# Reading a Nanobody Interface, One Substitution at a Time

The target is a tRNA-uridine aminocarboxypropyltransferase from Simiduia, perhaps one domain of it: MRALCPHCRLSATACLCASAVPLRAATELLVLQHPDEVRHPKNTLRLARLCLPEIQVRVGESPQDFADLPQWIGSRRALLCYPDDTSATLEQVAPPELLIFIDATWRKAYKILQLNPWLQALPRCHFDAAPEGDYRLRKTSRAGGLSTLEAIAYGLNCVESADYSALNQLQALWVERMQGFMPEDVRQRYEP

The binder is a nanobody, and this is the starting design: QVQLVESGGGLVQAGGSLRLSCAASRRTFFNYYYAWFRQAPGKEREFVAKINLTGSDITYGDSVKGRFTISRDNAEYLVYLQMDSLKPEDTAVYYCAAERILAGYDDGPGKWYWGQGTQVTVSS

In silico complex, binder last:
Amino acid sequence: MRALCPHCRLSATACLCASAVPLRAATELLVLQHPDEVRHPKNTLRLARLCLPEIQVRVGESPQDFADLPQWIGSRRALLCYPDDTSATLEQVAPPELLIFIDATWRKAYKILQLNPWLQALPRCHFDAAPEGDYRLRKTSRAGGLSTLEAIAYGLNCVESADYSALNQLQALWVERMQGFMPEDVRQRYEP
Amino acid sequence: QVQLVESGGGLVQAGGSLRLSCAASRRTFFNYYYAWFRQAPGKEREFVAKINLTGSDITYGDSVKGRFTISRDNAEYLVYLQMDSLKPEDTAVYYCAAERILAGYDDGPGKWYWGQGTQVTVSS
Repeated sequence: MRALCPHCRLSATACLCASAVPLRAATELLVLQHPDEVRHPKNTLRLARLCLPEIQVRVGESPQDFADLPQWIGSRRALLCYPDDTSATLEQVAPPELLIFIDATWRKAYKILQLNPWLQALPRCHFDAAPEGDYRLRKTSRAGGLSTLEAIAYGLNCVESADYSALNQLQALWVERMQGFMPEDVRQRYEP
Repeated sequence: QVQLVESGGGLVQAGGSLRLSCAASRRTFFNYYYAWFRQAPGKEREFVAKINLTGSDITYGDSVKGRFTISRDNAEYLVYLQMDSLKPEDTAVYYCAAERILAGYDDGPGKWYWGQGTQVTVSS
């Protein structure tokens, strides 16, 4: 029987909660989380919430799952972080009051978007300076794109011109506890 | 694109010191581990040092341990390599490199991003 921390979901010896620096964001955050991500061991939204517990999360896929959201959003200026041919560069637009993310693989995020007309009607944004060339939803959420935590940190940094690197530091610690920091493995990847 | 710009290379006498700098992009700086590599003419690229995000975990190649120190300035988005007790065999092009923190979790192959390099020449 393995005891897991109820917040970070790691074992007691690997628990990250004491390492989570509390943060406050002026920009409101909403994450639409596909049900398959809720218990996914590599999901980074859980980590982001350790630092930013005010993140609003709605688990679901269909309009019935999100029925309250159009009214909850109200008249706030909201942007959906969903890169496509029509999306605007977040660095170049007026700061939103609300940033919306989809925590899912690319295919499942597309399905969520297609099922929800109110979501389709929102203006969309992408990031100009994504490190892997382009912050686009790949065929899987893991193929060369930003994690949900990284996207939140980037978006808040951009909109507020403020340091959210405590999120990235927590993610790094989490990765190190899961896989370690090995010089030999690193050397085997160093082909010019 | 990840942009890494090295500086601080040059000519130095054996036993001397140099400090290399690597400048990285503000908004993406914290998504990467950083490392230094070097490549002497006719040799394969050699690992020199790697540092995690906080500076709490550092790895050195055997040939430089005790003489070189990697560090980072997170406020200025810089990574340094302090090279002391330099030997002629340290002569090489030195490269700053970055690796996604999530490389092992992204189901894709890991990838290093490289700067253009800075020449270090140690004369006897």

Numbers simply count along each chain, not by an antibody scheme. Every structure and every binding effect here is computed, and none has been measured.

Where does the binder sit? It covers target helices that include Glu150, Tyr154, Asn157, Asn168 to Glu176 and Tyr190, along with nearby loops around Pro131 and Gly145. Its first loop lies along Tyr154, Asn157 and Asn168, its second reaches Gln169 and Glu176, and its third places Arg100 beside Glu150. The starting design is our first current lead. Each design below changes the current lead, and a substitution is kept only if predicted binding improves.

## The first and third loops

Q: Up, down, or flat: binding after Tyr33→Arg? In the first loop, the binder's Tyr33 rests against the target's Phe181.

A: Down, and far down, in the prediction. The model finds no placement it trusts, so there are no new contacts to read and the cause stays open. Tyr33 stays.

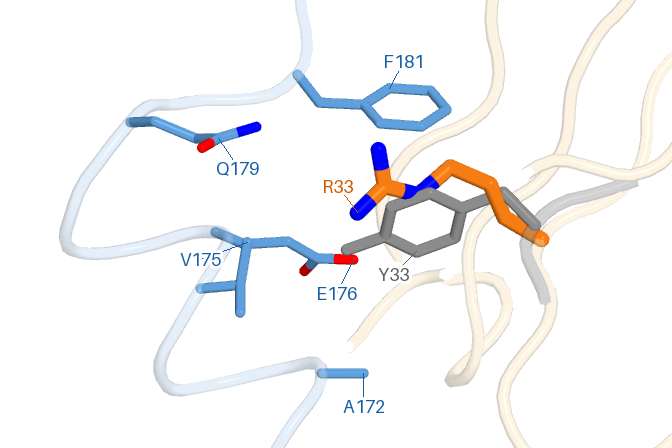
Tyr33→Arg laid onto the earlier design's pose, with the old side chain gray, the new one orange, and target residues Ala172, Val175, Glu176, Gln179 and Phe181 blue. Only one of the repeated predictions is pictured each time, with dashes for its possible hydrogen bonds; the text follows the consensus of the predictions, so the two can differ.

Q: What happens to binding if we go with Arg100→Asn? In the third loop, the binder's Arg100 pairs its charge with the target's Glu150, hydrogen-bonds to the backbone of Gly145 and lies against Glu132.

A: It gets much weaker, the model predicts, and the binder's placement becomes uncertain. A likely reason is charge: asparagine is neutral and cannot replace the salt bridge to Glu150. Arg100 stays.

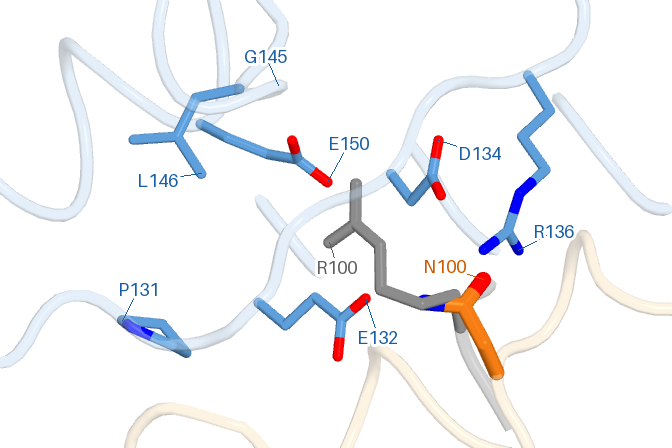
Arg100→Asn, with target residues Pro131, Glu132, Asp134, Arg136, Gly145, Leu146 and Glu150.

Q: Could you give me your best estimate of whether Glu99→Arg strengthens, weakens or preserves binding to the target? Next door to Arg100, the binder's Glu99 only grazes the target's Val186.

A: Strengthens, by this estimate. The binder settles slightly differently, and Arg99 lightly touches Pro183, Val186 and Tyr190. The longer side chain may help by reaching more of the surface, though such light contacts explain only so much. Arg99 joins the current lead.

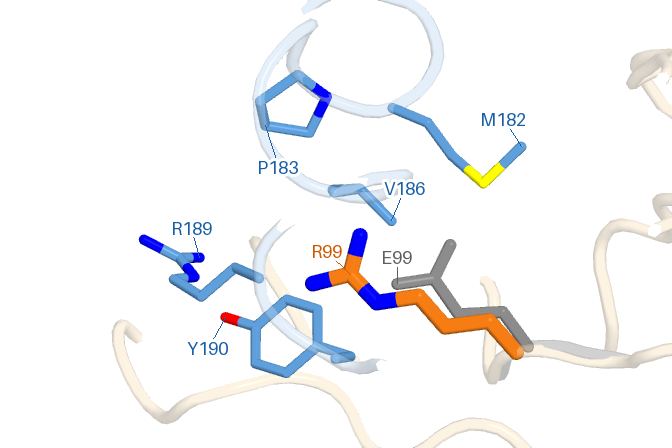
Glu99→Arg, with target residues Met182, Pro183, Val186, Arg189 and Tyr190.

Q: Up, down, or flat: binding after Ala103→Gly? Further along the third loop, the binder's Ala103 has no steady contact with the target.

A: Down, by prediction. Gly103 has no steady contact either, so the contacts don't explain the loss. Ala103 stays.

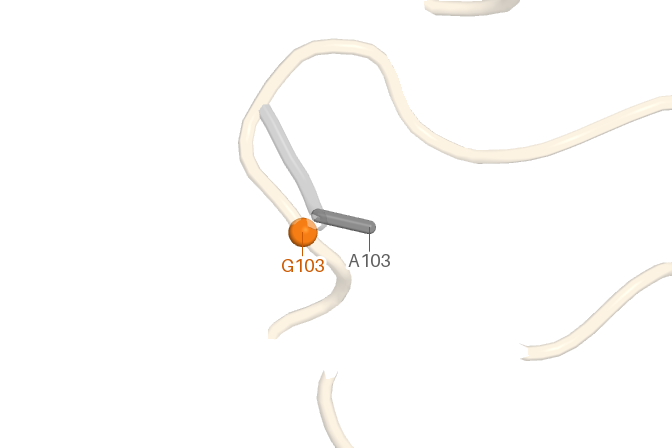
Ala103→Gly, where no target residue is close enough to be drawn.

Q: What happens to binding if we go with Arg100→Tyr? Arg100 still bridges to the target's Glu150 and bonds to the backbone of Gly145.

A: Binding is predicted to become much weaker, again without a trustworthy placement. Tyrosine brings size and an aromatic ring but no positive charge, which probably leaves Glu150 without its partner. Arg100 stays.

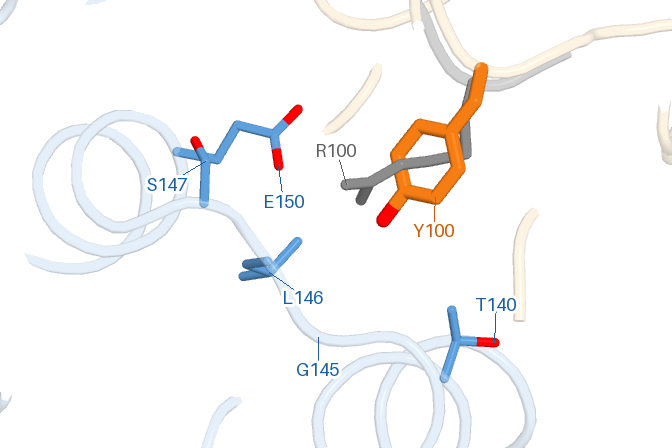
Arg100→Tyr laid onto the earlier design's pose, with target residues Thr140, Gly145, Leu146, Ser147 and Glu150.

## Pairs across the first and third loops

Q: Could you give me your best estimate of whether Phe30→Leu with Gly110→Asn strengthens, weakens or preserves binding to the target? The binder's Phe30 nestles against the target's Ser165 and Asn168, while the backbone of Gly110 hydrogen-bonds to Tyr190.

A: Preserves it, by this estimate. Leu30 keeps both neighbors, whereas Asn110 loses the bond to Tyr190. Leucine is also greasy, which may be why the first loop copes, but the pair cannot be separated. Neither substitution is kept.

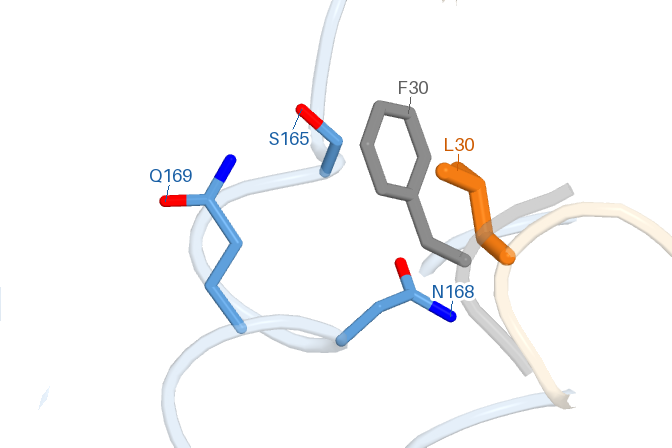
Phe30→Leu from the paired design, with target residues Ser165, Asn168 and Gln169.

Q: Up, down, or flat: binding after Thr28→Tyr with Leu102→Thr? The binder's Thr28 brushes the target's Ala129 and Tyr154, and Leu102 sits against Gln171.

A: Down, in the prediction. Tyr28 gains plenty: it covers Ala129, Ala130, Pro131 and Tyr154 and hydrogen-bonds to the backbone of Ala129. Yet Thr102 merely grazes Val175 and Gln179, and Asn31 gives up Glu150 and Asn168 for a bond to Tyr154. The shorter, more polar Thr102 may cost something, but the shared change hides its share. Both old residues stay.

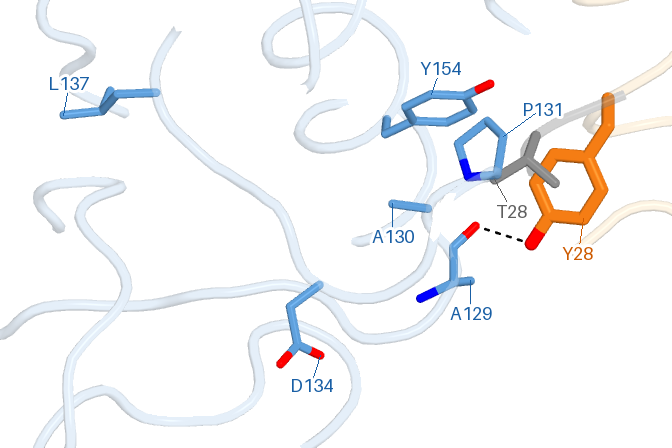
Thr28→Tyr from the paired design, with target residues Ala129, Ala130, Pro131, Asp134, Leu137 and Tyr154.

Q: What happens to binding if we go with Arg26→Leu and Gly110→Glu? The binder's Arg26 only skims the target's Asn157, and the backbone of Gly110 again bonds to Tyr190.

A: Binding is expected to weaken. Leu26 skims Asn157 and Asp163, and Glu110 has no steady contact. Arg27 does gain a salt bridge with Glu91, so new contacts alone don't guarantee a gain. Losing the Tyr190 bond may contribute, but it was also lost with Asn110 at no clear cost. Neither substitution is kept.

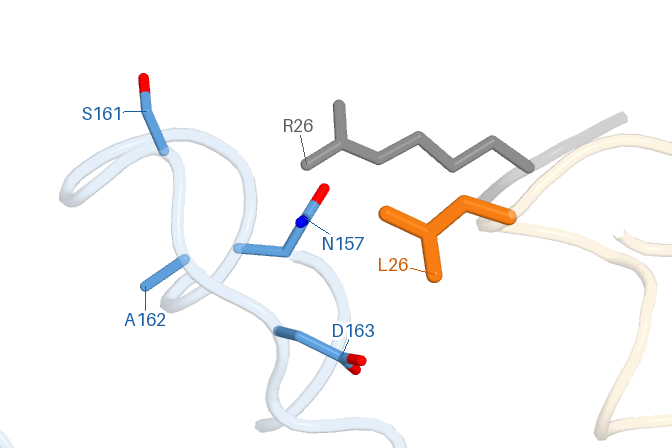
Arg26→Leu from the paired design, with target residues Asn157, Ser161, Ala162 and Asp163.

## The first and second loops

Q: Could you give me your best estimate of whether Tyr33→Arg with Leu53→Tyr strengthens, weakens or preserves binding to the target? The binder's Tyr33 lies against the target's Phe181 and Met182, and Leu53, in the second loop, against Gln169 and Ala172.

A: Strengthens, by this estimate. Tyr53 holds Gln169 and Ala172, adds Leu173 and a hydrogen bond to Gln169, and its backbone bonds to Glu176. Arg33 only skims Val175 and Gln179. Tyrosine's larger, partly polar side chain plausibly suits this mixed surface, but the two substitutions arrive together, so neither earns sole credit. Both join the current lead, alongside Arg99.

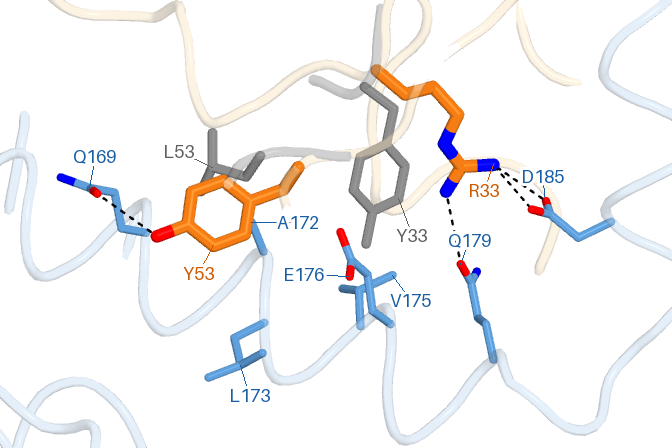
Leu53→Tyr and Tyr33→Arg, with target residues Gln169, Ala172, Leu173, Val175, Glu176, Gln179 and Asp185.

## Along the third loop

Q: Up, down, or flat: binding after Tyr32→Trp with Ala103→Val? The binder's Tyr32, in the first loop, hydrogen-bonds to the target's Glu132, and Ala103 touches nothing steadily.

A: Down, by a large predicted margin, with no reliable placement. Tryptophan may not replace the bond Tyr32 makes, but the pair leaves the blame unassigned. Both old residues stay.

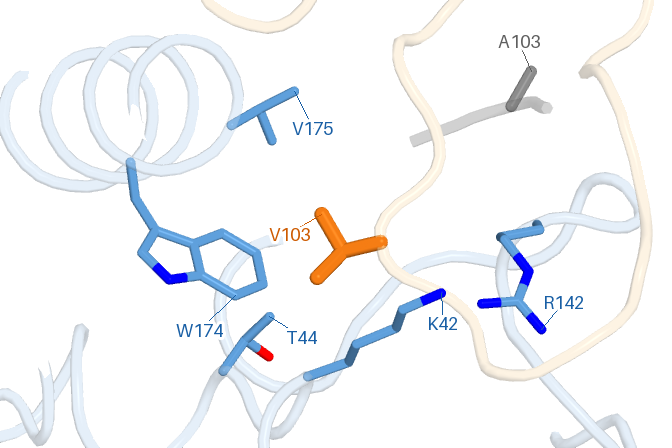
Ala103→Val from the paired design, laid onto the earlier design's pose, with target residues Lys42, Thr44, Arg142, Trp174 and Val175.

Q: What happens to binding if we go with Ala103→Gly, now that the current lead carries Arg33, Tyr53 and Arg99? Ala103 still has no steady target contact.

A: Nothing much; predicted binding is roughly unchanged. Gly103 also makes no steady contact, though neighboring Leu102 now reaches Val175. The same substitution looked harmful earlier, so its effect seems to depend on its surroundings. Ala103 stays.

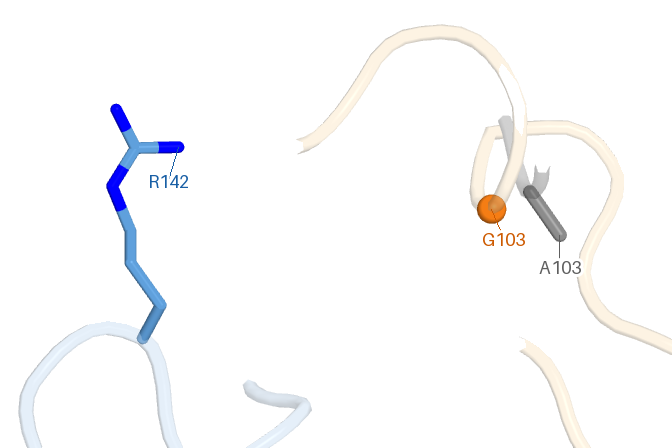
Ala103→Gly in the newer lead, with target residue Arg142.

Q: Could you give me your best estimate of whether Asp107→Gly strengthens, weakens or preserves binding to the target? The binder's Asp107 just brushes the target's Thr140.

A: Preserves it, by this estimate. Gly107 loses that faint touch, and so little contact probably had little to give. Asp107 stays.

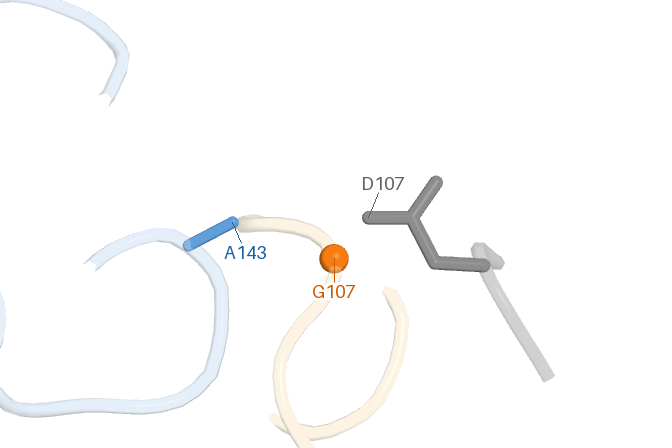
Asp107→Gly, with the old binder laid onto the new pose and target residue Ala143.

Q: Up, down, or flat: binding after Arg100→His? Arg100 now pairs with both Glu132 and Glu150 on the target, and still bonds to the backbone of Gly145.

A: Down, and steeply, in the prediction, with no dependable placement. Histidine is smaller and usually mostly uncharged near neutral pH, so it is likely a poor stand-in between two acids. Arg100 stays.

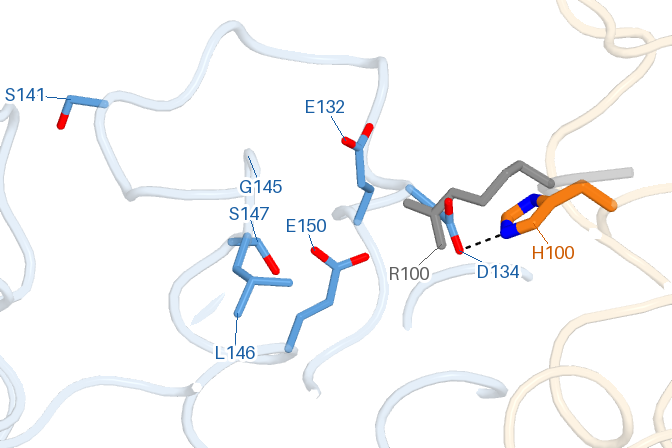
Arg100→His, with target residues Glu132, Asp134, Ser141, Gly145, Leu146, Ser147 and Glu150.

## Where the second and third loops meet

Q: What happens to binding if we go with Tyr53→Arg and Ile101→Phe? The binder's Tyr53 covers the target's Gln169, Ala172 and Leu173, with bonds to Gln169 and Glu176, while Ile101 fits against Gln171, Ala172 and Val175.

A: Binding is predicted to become much weaker, and the placement is lost. Arginine gives up Tyr53's aromatic ring and phenylalanine is bulkier than isoleucine; either could hurt, and this design can't say which. Both old residues stay.

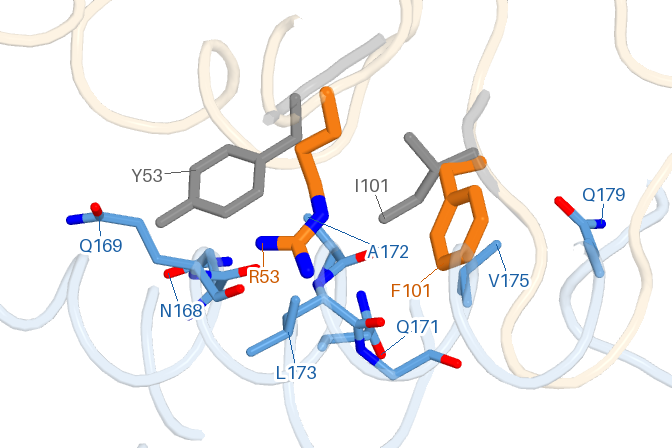
Tyr53→Arg and Ile101→Phe laid onto the earlier design's pose, with target residues Asn168, Gln169, Gln171, Ala172, Leu173, Trp174, Val175 and Gln179.

## The start of the first loop

Q: Could you give me your best estimate of whether Arg27→Tyr strengthens, weakens or preserves binding to the target? The binder's Arg27 lies against the target's Tyr154 and Asn157 and hydrogen-bonds to both.

A: Strengthens, by this estimate. Tyr27 keeps both neighbors but not the hydrogen bonds. Elsewhere, Tyr77 gains a bond to Asp163 and Val2 leaves Pro131. An aromatic ring beside Tyr154 may more than repay the lost bonds. Tyr27 joins the current lead.

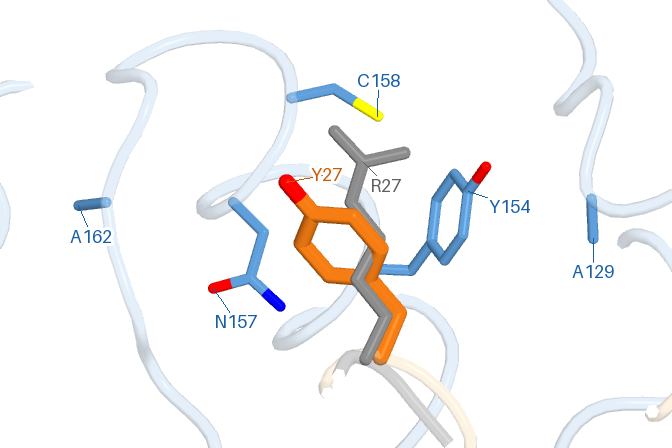
Arg27→Tyr, with target residues Ala129, Tyr154, Asn157, Cys158 and Ala162.

## The assembled interface

The best design overall carries Tyr27, Arg33, Tyr53 and Arg99, and its predicted binding is far better than the starting design's: QVQLVESGGGLVQAGGSLRLSCAASRYTFFNYRYAWFRQAPGKEREFVAKINYTGSDITYGDSVKGRFTISRDNAEYLVYLQMDSLKPEDTAVYYCAARRILAGYDDGPGKWYWGQGTQVTVSS

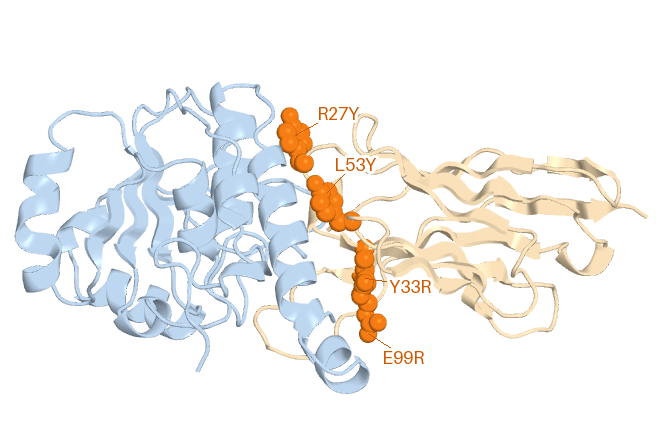
The whole final complex, with the target pale blue, the binder pale orange, and the side chains that differ from the start as orange spheres.

What does this target want from a binder? Above all, the predictions favor arginine at position 100, facing Glu150: asparagine, tyrosine and histidine all fail badly there. They favor tyrosine at 27, against Tyr154 and Asn157, and arginine at 99, near Tyr190.

At 53, tyrosine looks well suited to Gln169, Ala172 and Glu176, though it was never tested apart from a partner. Arginine at 33 is subtler: it fails in the starting design yet belongs to a winning pair later, so its value depends on context. Greasy side chains fit at 30, 101 and 102, against the Ser165 to Val175 stretch, but the evidence there comes only from pairs.

What should be avoided? Chiefly, removing the positive charge at 100. Be wary, too, of trading away established contacts for new ones elsewhere, and of extra negative charge near Glu191, which already has the binder's Asp57 close by. Positions 103 and 107 offer little direct contact, and glycine brings no predicted gain at either.